Interviewer: The target is Darcynin 1, a bacterial protein, and the site is a mostly helical patch of its surface. The binder is an antibody Fv, numbered sequentially along each chain.

The target sequence is: MNHCFLMVQVLPAWLRLSRSERNRLFESEVLSLLPKHPGVSLRHFDCEAYTALCSDVLMLAVPDARALHFFVEALKDSALITEPYFEIRQIIPAWEDGFRAYEAGQEPKVMP

The starting design is: VH: QITLKESGPTLVKPTQTLTLTCTFSGFDPDDDVRLDSWIRQPPGKALEWLASIGYLGGDYYNPSLKSRLTVTKDTSKNQVVLTMTNMDPVDTATYYCARLLNRGLGYWGQGTLVTVSS VL: DIQMTQSPSSLSTSVGDRVTITCRASQDIKDDLAWYQQKPGKAPKLLIYDATNLQSGVASRFSGSGSGTDFTFTISSLQPEDVATYFCQQFDFESQTFGQGTKLEIK

Co-folded model of the target and the binder:
Amino acid sequence: MNHCFLMVQVLPAWLRLSRSERNRLFESEVLSLLPKHPGVSLRHFDCEAYTALCSDVLMLAVPDARALHFFVEALKDSALITEPYFEIRQIIPAWEDGFRAYEAGQEPKVMP
Amino acid sequence: QITLKESGPTLVKPTQTLTLTCTFSGFDPDDDVRLDSWIRQPPGKALEWLASIGYLGGDYYNPSLKSRLTVTKDTSKNQVVLTMTNMDPVDTATYYCARLLNRGLGYWGQGTLVTVSS
Amino acid sequence: DIQMTQSPSSLSTSVGDRVTITCRASQDIKDDLAWYQQKPGKAPKLLIYDATNLQSGVASRFSGSGSGTDFTFTISSLQPEDVATYFCQQFDFESQTFGQGTKLEIK
């Protein structure tokens, strides 16, 4: 497992904030966590226009399950979740192209 | 190796507005998490944080100086700009720009002395 | 607003001695503390982040400890090149506050 997709739903309190306030909070509450969690990186996707399942997806690249666990716990303690501004709908751990490793007979890979 | 350089006037008259530019050059491998800060230091005195700006443009200010400060960025020029209004002789200091490394200010410019006098 | 109180304000000691500098925050800042060294005429240099983590390329004689409100910076065996002013800093994206500094000299 080397990825996790967090499906999150925006709440009314977030929508009442200005764009500037939203940017500031996302930086101070979410992006600021990344230096504390080595090997974790994040990409953000808007999906509200395409699905009713959630408003946004946070795609996490993680080195292992322990790193994922610690990052998600830290995120749950952030103002983004505790105020609340967003609700976590789904936590979807995944392995990038895991079927290729299975089909190749699981030859060892050197992953940096 | 990233390099930071402060530029702007070295002499400013009281009541004038100071504009300082920090120019970044060299490779920066982390575009996702970035915070650039302005720090000043009066001669022989402590460091004082003025303002910061993040990758997404979130701006943060020292509350005691917030009414006088604006920080902006120009990503096309790799520059961060500080504006400080209503300068006074007590604002005489060396002004530094610095960039986040881990959870501290790990990259610093050489600093520029700004003198405020008649 | 968070206040950072650093002590002592100055310190004079001998090469080889253990040096201890303390920093107190006016409220709980968890581990959001950095330590800097500044030599005359130079910009500060980051030594320690998150209270205890030694920055890459920094000599192992430097260390930090503490959490919450009380923090300690230590030089295990003072070297001549360690003559400098040392600053603690509460560091957060929202705000940053430096201590008053400690000027370290050799007798």
């Amino acid at each position: 497992m080397n990825h996790c997709f967090l499906m999150v739903q925006v709440l009314p309190a977030w929508l009442r904030l200005s764009r500037s306030e939203r940017n500031r909070l996302f930086e101070s509450e979410v992006l600021s966590l990344l230096p504390k969690h080595p090997g974790v990186s994040l990409r953000h996707f808007d999906c509200e226009a395409y699905t009713a399942l959630c408003s946004d997806v946070l795609m996490l690249a993680v080195p292992d399950a322990r790193a994922l666990h610690f990052f998600v716990e830290a995120l749950k303690d952030s103002a983004l979740i505790t105020e609340p501004y967003f609700e976590i709908r789904q936590i979807i751990p995944a392995w990038e192209d895991g079927f290729r490793a299975y089909e190749a007979g699981q030859e060892p890979k050197v992953m940096p | 190796q990233i390099t930071l350089k402060e530029s702007g006037p070295t002499l400013v008259k009281p009541t004038q507005t100071l504009t300082l530019t920090c120019t970044f050059s060299g490779f920066d491998p982390d575009d996702d998490v970035r915070l650039d800060s302005w720090i000043r230091q009066p001669p022989g005195k402590a460091l004082e944080w003025l303002a910061s700006i993040g990758y997404l443009g979130g701006d943060y200010y020292n509350p005691s100086l917030k009414s006088r400060l604006t920080v902006t960025k120009d990503t096309s020029k790799n520059q961060v700009v500080l504006t400080m209004t209503n300068m006074d002789p007590v604002d005489t200091a060396t002004y530094y720009c610095a960039r986040l490394l881990n959870r501290g200010l790990g990259y610093w410019g050489q600093g520029t002395l700004v003198t405020v006098s008649s | 607003d968070i206040q950072m109180t650093q002590s002592p304000s100055s310190l004079s000691t001998s090469v080889g001695d253990r040096v201890t500098i303390t920093c107190r925050a006016s409220q709980d800042i968890k581990d959001d503390l950095a330590w800097y060294q500044q030599k005359p005429g130079k910009a500060p240099k980051l030594l320690i982040y998150d209270a205890t983590n030694l920055q890459s390329g920094v000599a192992s004689r430097f260390s930090g400890s503490g959490s919450g409100t009380d923090f300690t910076f230590t030089i295990s065996s003072l070297q001549p090149e360690d003559v400098a002013t040392y600053f603690c800093q509460q560091f957060d994206f929202e705000s940053q506050t430096f201590g008053q500094g400690t000027k370290l000299e050799i007798k």

How do they meet?

Designer: Every structure and outcome here is computed rather than measured. I'll mark binder residues as heavy or light; the rest are the target's. Heavy CDR-H2 offers backbone hydrogen bonds to E27, and heavy V33 rests on L34 and P35. Light D31, D32 and D50 form salt bridges with the target's K36, while light E94 pairs with its R24. Each mutant is compared with the baseline, the best design so far.

Interviewer: What happens to binding with heavy R103G + light F93W?

Designer: It's predicted to improve, making this the baseline. Light W93 keeps the phenylalanine's contacts with S28 and S32, and its larger ring also reaches E27. Removing heavy R103 sacrifices a hydrogen bond to the S32 backbone and packing against P35 and K36, but takes a positive charge away from that lysine. Either mutation could be responsible.

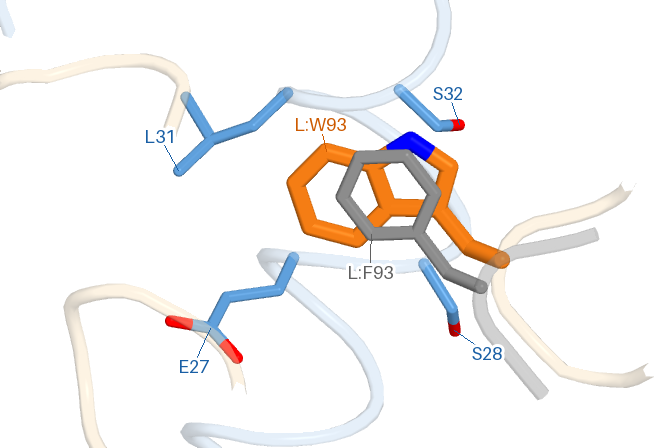
Light F93W beside target E27, S28, L31 and S32, with the old side chain gray, the new one orange and the target blue. Each close-up shows one of several predicted models, with close polar atoms joined by dashes; the text follows the consensus of the predictions, so the two can differ.

Interviewer: How does heavy L56R stack up against the baseline?

Designer: Roughly level in the prediction, so leucine stays. Arginine keeps the packing and backbone hydrogen bond with E27, and trades N23 for F26. Its long aliphatic stem may stand in for leucine.

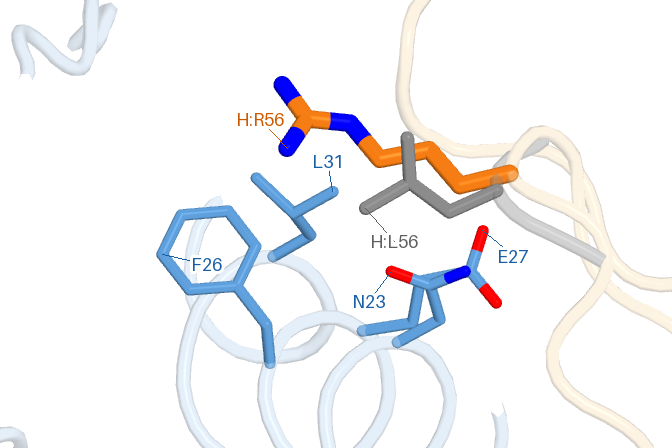
Heavy L56R beside target N23, F26, E27 and L31.

Interviewer: A colleague thinks heavy Y55W binds more poorly. Is that true?

Designer: No, predicted binding is comparable, and tyrosine stays. The backbone hydrogen bond to E27 goes, and tryptophan only grazes E27 and L31. Meanwhile R24 switches its salt bridge from light E94 to heavy D59.

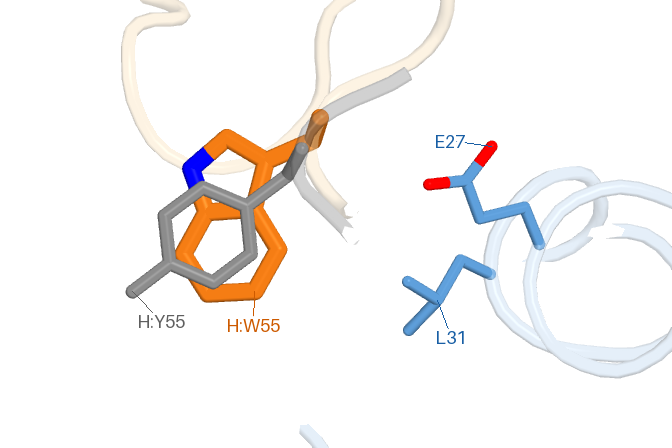
Heavy Y55W beside target E27 and L31.

Interviewer: What if we go with heavy G57K?

Designer: Predicted binding gets far weaker. The glycine hardly touches E27, and the mutant has no reliable pose, so contacts don't explain it. Perhaps the loop needs glycine's backbone freedom here.

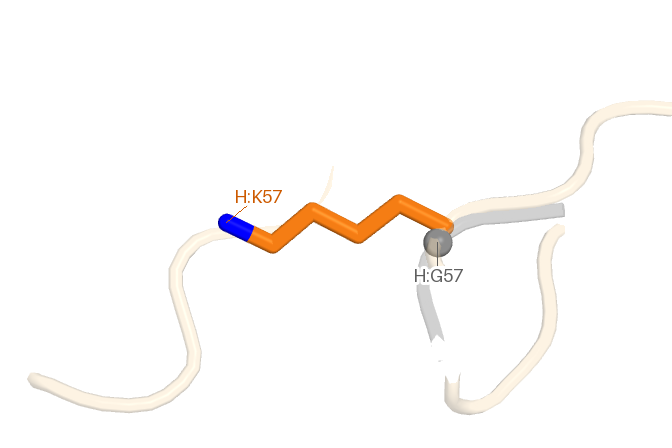
Heavy G57K, laid onto the baseline pose.

Interviewer: How does heavy D32I compare?

Designer: It's predicted to come out ahead, and we keep it. Aspartate only brushes L31, whereas isoleucine nestles against both L31 and L42, a strand residue. A hydrophobic side chain probably suits those leucines better than a charge that prefers water.

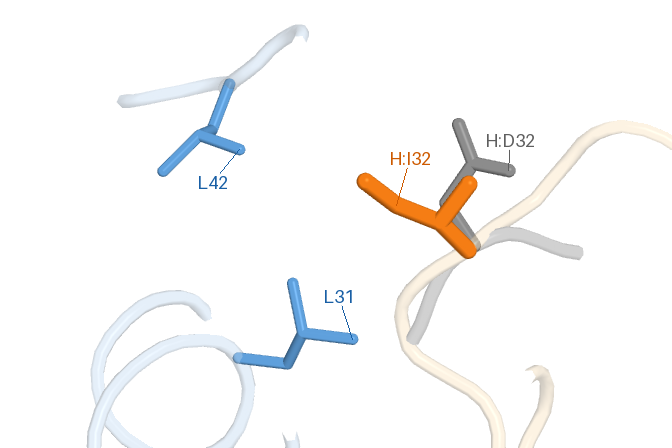
Heavy D32I beside target L31 and L42.

Interviewer: My colleague expects weaker binding from heavy G57M + light W93S. Do you?

Designer: Yes, far weaker by computation, with no dependable pose. Serine is too small to replace the tryptophan's packing across E27, S28, L31 and S32, and methionine replaces a glycine that already looks sensitive. This mutant can't separate their effects.

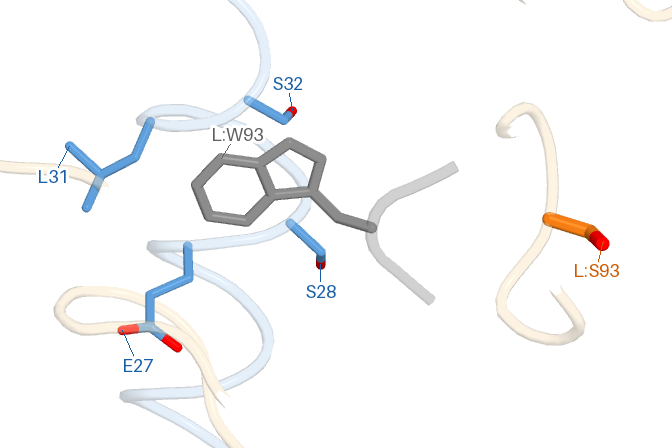
Light W93S, laid onto the baseline pose by target E27, S28, L31 and S32.

Interviewer: What does heavy Y60E do to binding?

Designer: It's predicted to weaken sharply. The tyrosine lies against R24 and S28, hydrogen bonding to E27 and the R24 backbone. The mutant can't be placed confidently, but glutamate would remove the ring and bring a like charge toward E27.

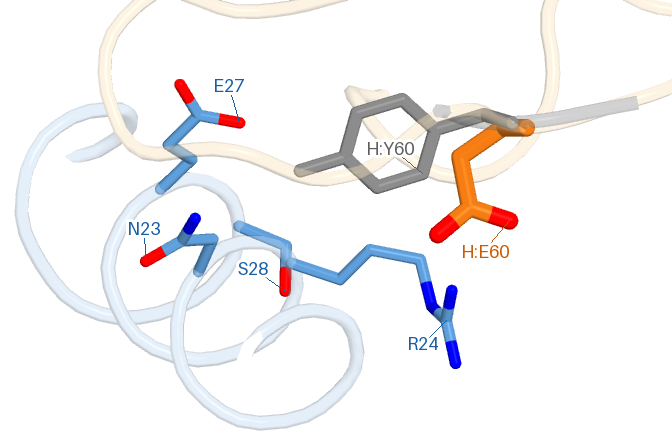
Heavy Y60E, laid onto the baseline pose by target R24, E27 and S28.

Interviewer: And where does heavy Y60I stand?

Designer: Far behind the baseline in predicted binding, again with an uncertain pose. Isoleucine has neither the flat ring nor a hydroxyl to offer E27, which suggests that hydrophobic bulk alone isn't enough.

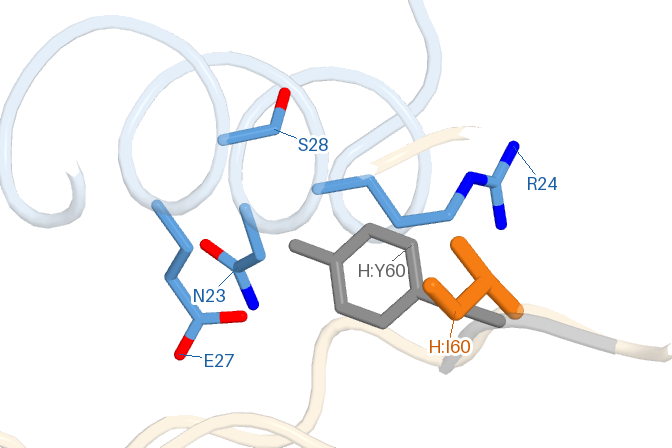
Heavy Y60I, laid onto the baseline pose by target R24, E27 and S28.

Interviewer: Is heavy L56R + heavy G58R a poorer binder, as my colleague suspects?

Designer: Yes, it's predicted to be much poorer, and no clear pose emerges. Heavy L56R alone is about neutral on an earlier baseline, so suspicion falls on heavy G58R or the combination. That glycine's backbone bonds to E27, and an arginine there might be repelled by nearby R24.

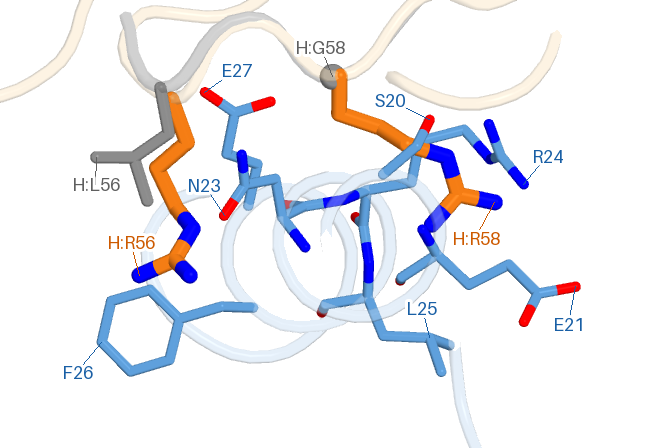
Heavy L56R + heavy G58R, laid onto the baseline pose by target N23, R24, F26 and E27.

Interviewer: What happens with light W93S alone?

Designer: Computed binding falls steeply, so this mutation is damaging even without heavy G57M. There's no trustworthy pose to inspect, but the likely cost is the broad ring covering E27, S28, L31 and S32.

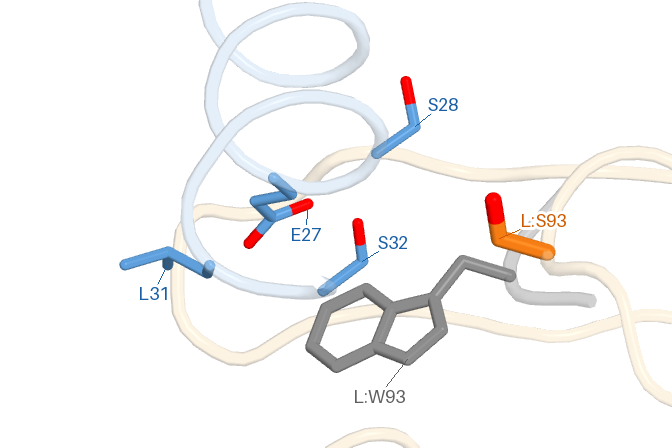
Light W93S alone, laid onto the baseline pose by target E27, S28, L31 and S32.

Interviewer: How does heavy I32F + heavy Y60K measure up?

Designer: It's predicted to trail badly, with its pose unresolved. Phenylalanine changes the shape presented to L31 and L42, and lysine replaces the ring against R24 and S28. The other heavy Y60 mutants make lysine the likelier culprit, though neither mutation is isolated.

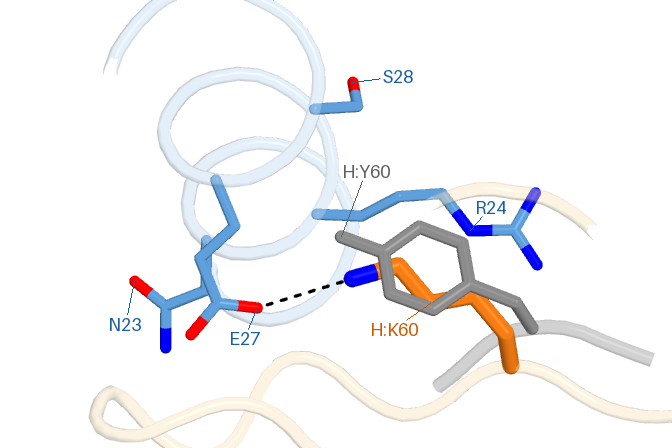
Heavy Y60K beside target N23, R24, E27 and S28.

Interviewer: My colleague thinks heavy D59E weakens binding. What's your view?

Designer: No, it's predicted to bind more strongly, and it joins the baseline. Aspartate has a salt bridge with R24, yet the longer glutamate scarcely touches that residue. Elsewhere, light E94 no longer sits near the like charge of the target's E29. That may help, but the contacts don't clearly explain the gain.

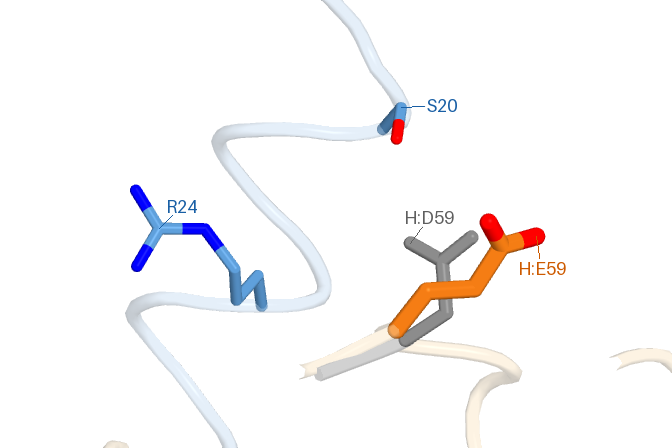
Heavy D59E beside target S20 and R24.

Interviewer: What happens if we choose heavy Y60D?

Designer: Modelled binding gets much weaker. Aspartate still touches R24 and even forms a salt bridge with it, but the tyrosine's hydrogen bonds to E27 and the R24 backbone disappear. The new charge pair apparently can't compensate.

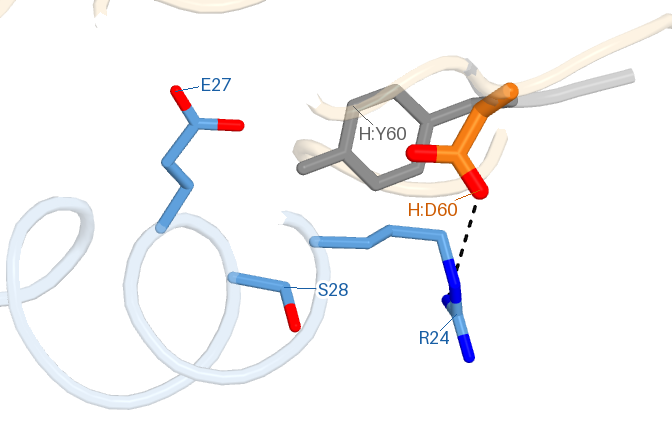
Heavy Y60D beside target R24, E27 and S28.

Interviewer: How does heavy G58Y + heavy G103R fare against the baseline?

Designer: It's ahead in predicted binding, and both mutations carry forward. Heavy Y58 keeps the backbone bond to E27 and adds a ring against S20 and R24. Heavy R103 regains its bond to the S32 backbone and its packing with P35 and K36, despite the like charge. Around them, heavy Y55 picks up L31 as light W93 releases it, heavy L56 gains F26, and heavy Y60 lets go of R24. The credit belongs to the pair.

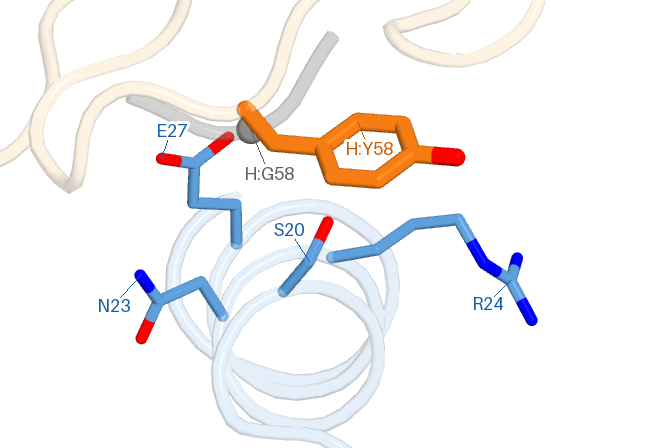
Heavy G58Y beside target S20, N23, R24 and E27.

Interviewer: Does heavy L56F + heavy R103D bind less well, as my colleague believes?

Designer: Yes, far less well in the prediction. Locally both look attractive: phenylalanine adds contact with L31 and a backbone bond to N23, and aspartate forms a salt bridge with K36. But the bond to the S32 backbone goes, heavy Y55 loses L31, and heavy G57 and heavy Y58 lose their backbone bonds to E27. That loosened grip may outweigh the gains.

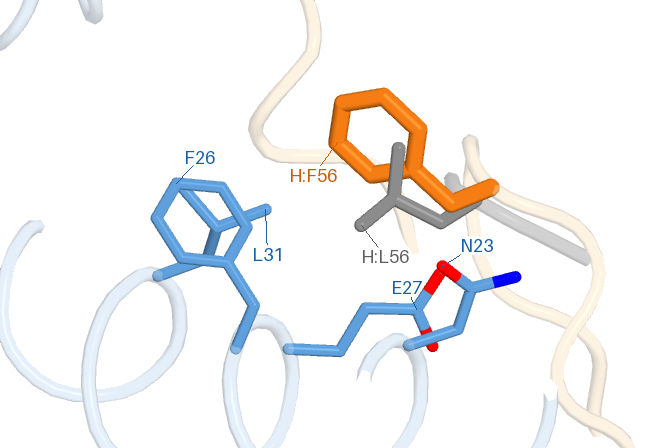
Heavy L56F beside target N23, F26, E27 and L31.

Interviewer: What comes of heavy I32V + heavy L56Y?

Designer: A large drop in predicted binding. The shorter valine keeps L31 but no longer reaches L42. Tyrosine adds L31 and a backbone bond to N23, while heavy Y55 again loses L31. Lost reach or a crowding ring could each contribute.

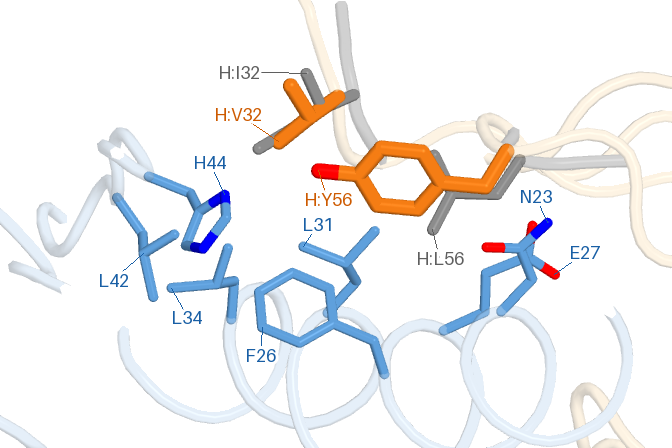
Heavy I32V + heavy L56Y beside target N23, F26, E27, L31 and L42.

Interviewer: Where does heavy Y60G rank?

Designer: Far behind in computed binding, without a reliable pose. In this baseline the tyrosine's contact is its hydrogen bond to E27, which glycine's missing side chain can't supply. That bond, or the ring's support of the loop, seems to matter greatly.

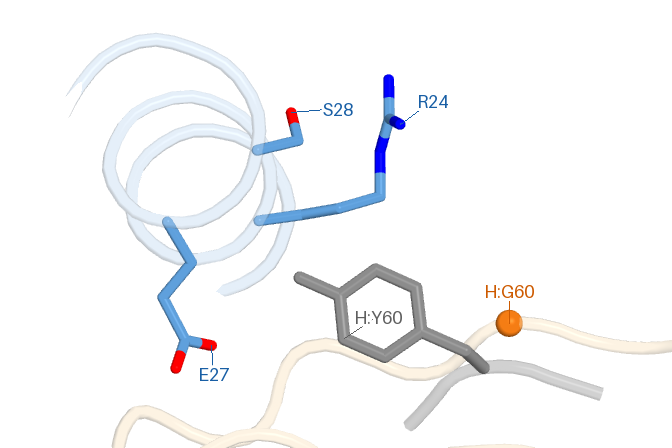
Heavy Y60G beside target R24, E27 and S28.

Interviewer: My colleague says heavy L56N binds more poorly. Do you agree?

Designer: Yes, the predicted loss is large, and the pose is uncertain. Leucine sits against N23, F26 and E27. Asparagine is similar in size but polar, and probably lacks the nonpolar surface that leucine or an arginine stem provides.

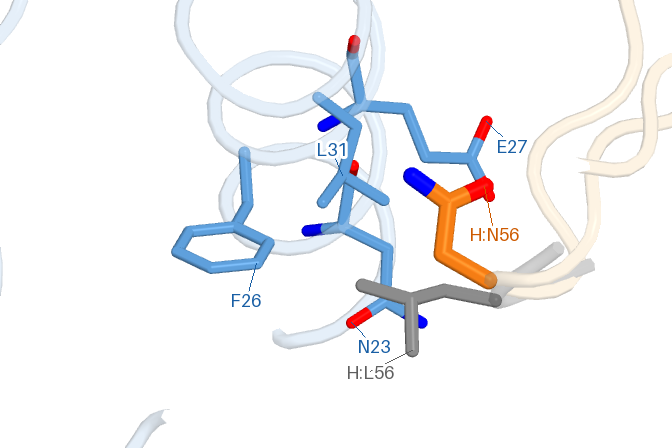
Heavy L56N, laid onto the baseline pose by target N23, F26, E27 and L31.

Interviewer: Which design is best overall?

Designer: The one carrying heavy D32I + heavy G58Y + heavy D59E + light F93W, with heavy R103 as it is at the start. It's predicted to bind far better than the starting design, and its modelled interface is confident.

Its sequence is: VH: QITLKESGPTLVKPTQTLTLTCTFSGFDPDDIVRLDSWIRQPPGKALEWLASIGYLGYEYYNPSLKSRLTVTKDTSKNQVVLTMTNMDPVDTATYYCARLLNRGLGYWGQGTLVTVSS VL: DIQMTQSPSSLSTSVGDRVTITCRASQDIKDDLAWYQQKPGKAPKLLIYDATNLQSGVASRFSGSGSGTDFTFTISSLQPEDVATYFCQQFDWESQTFGQGTKLEIK

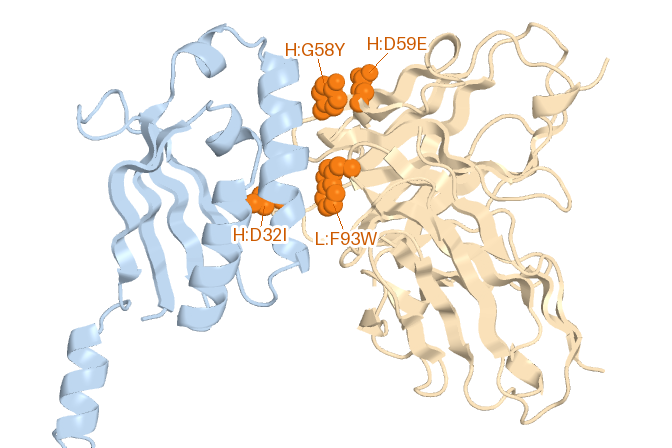
The final complex, with the target pale blue, the binder pale orange and side chains that differ from the start as orange spheres.

Interviewer: So what does this target want from a binder?

Designer: The predictions favor a loop that holds E27 through the backbone of heavy positions 56 to 58 and the hydroxyl of heavy Y60, with glycine at heavy 57 and leucine at heavy 56, where arginine is tolerated. Around that, they favor hydrophobic cover: heavy I32 on L31 and L42, heavy V33 on L34 and P35, and a broad aromatic at light 93 over S28 and S32. Acidic light-chain residues meet K36 and R24. Heavy Y58 and heavy R103 are favored together, and heavy E59 for unclear reasons.

They argue against replacing heavy Y60, putting a long side chain at heavy 57, shrinking light 93 to serine, or making heavy 56 short and polar. Aromatics at heavy 56 and arginine at heavy 58 are suspect, though seen only alongside other mutations. Avoid gaining a salt bridge at the expense of hydrogen bonds to E27: both mutants that clearly trade them for a bridge from a newly placed aspartate are predicted to bind far more weakly.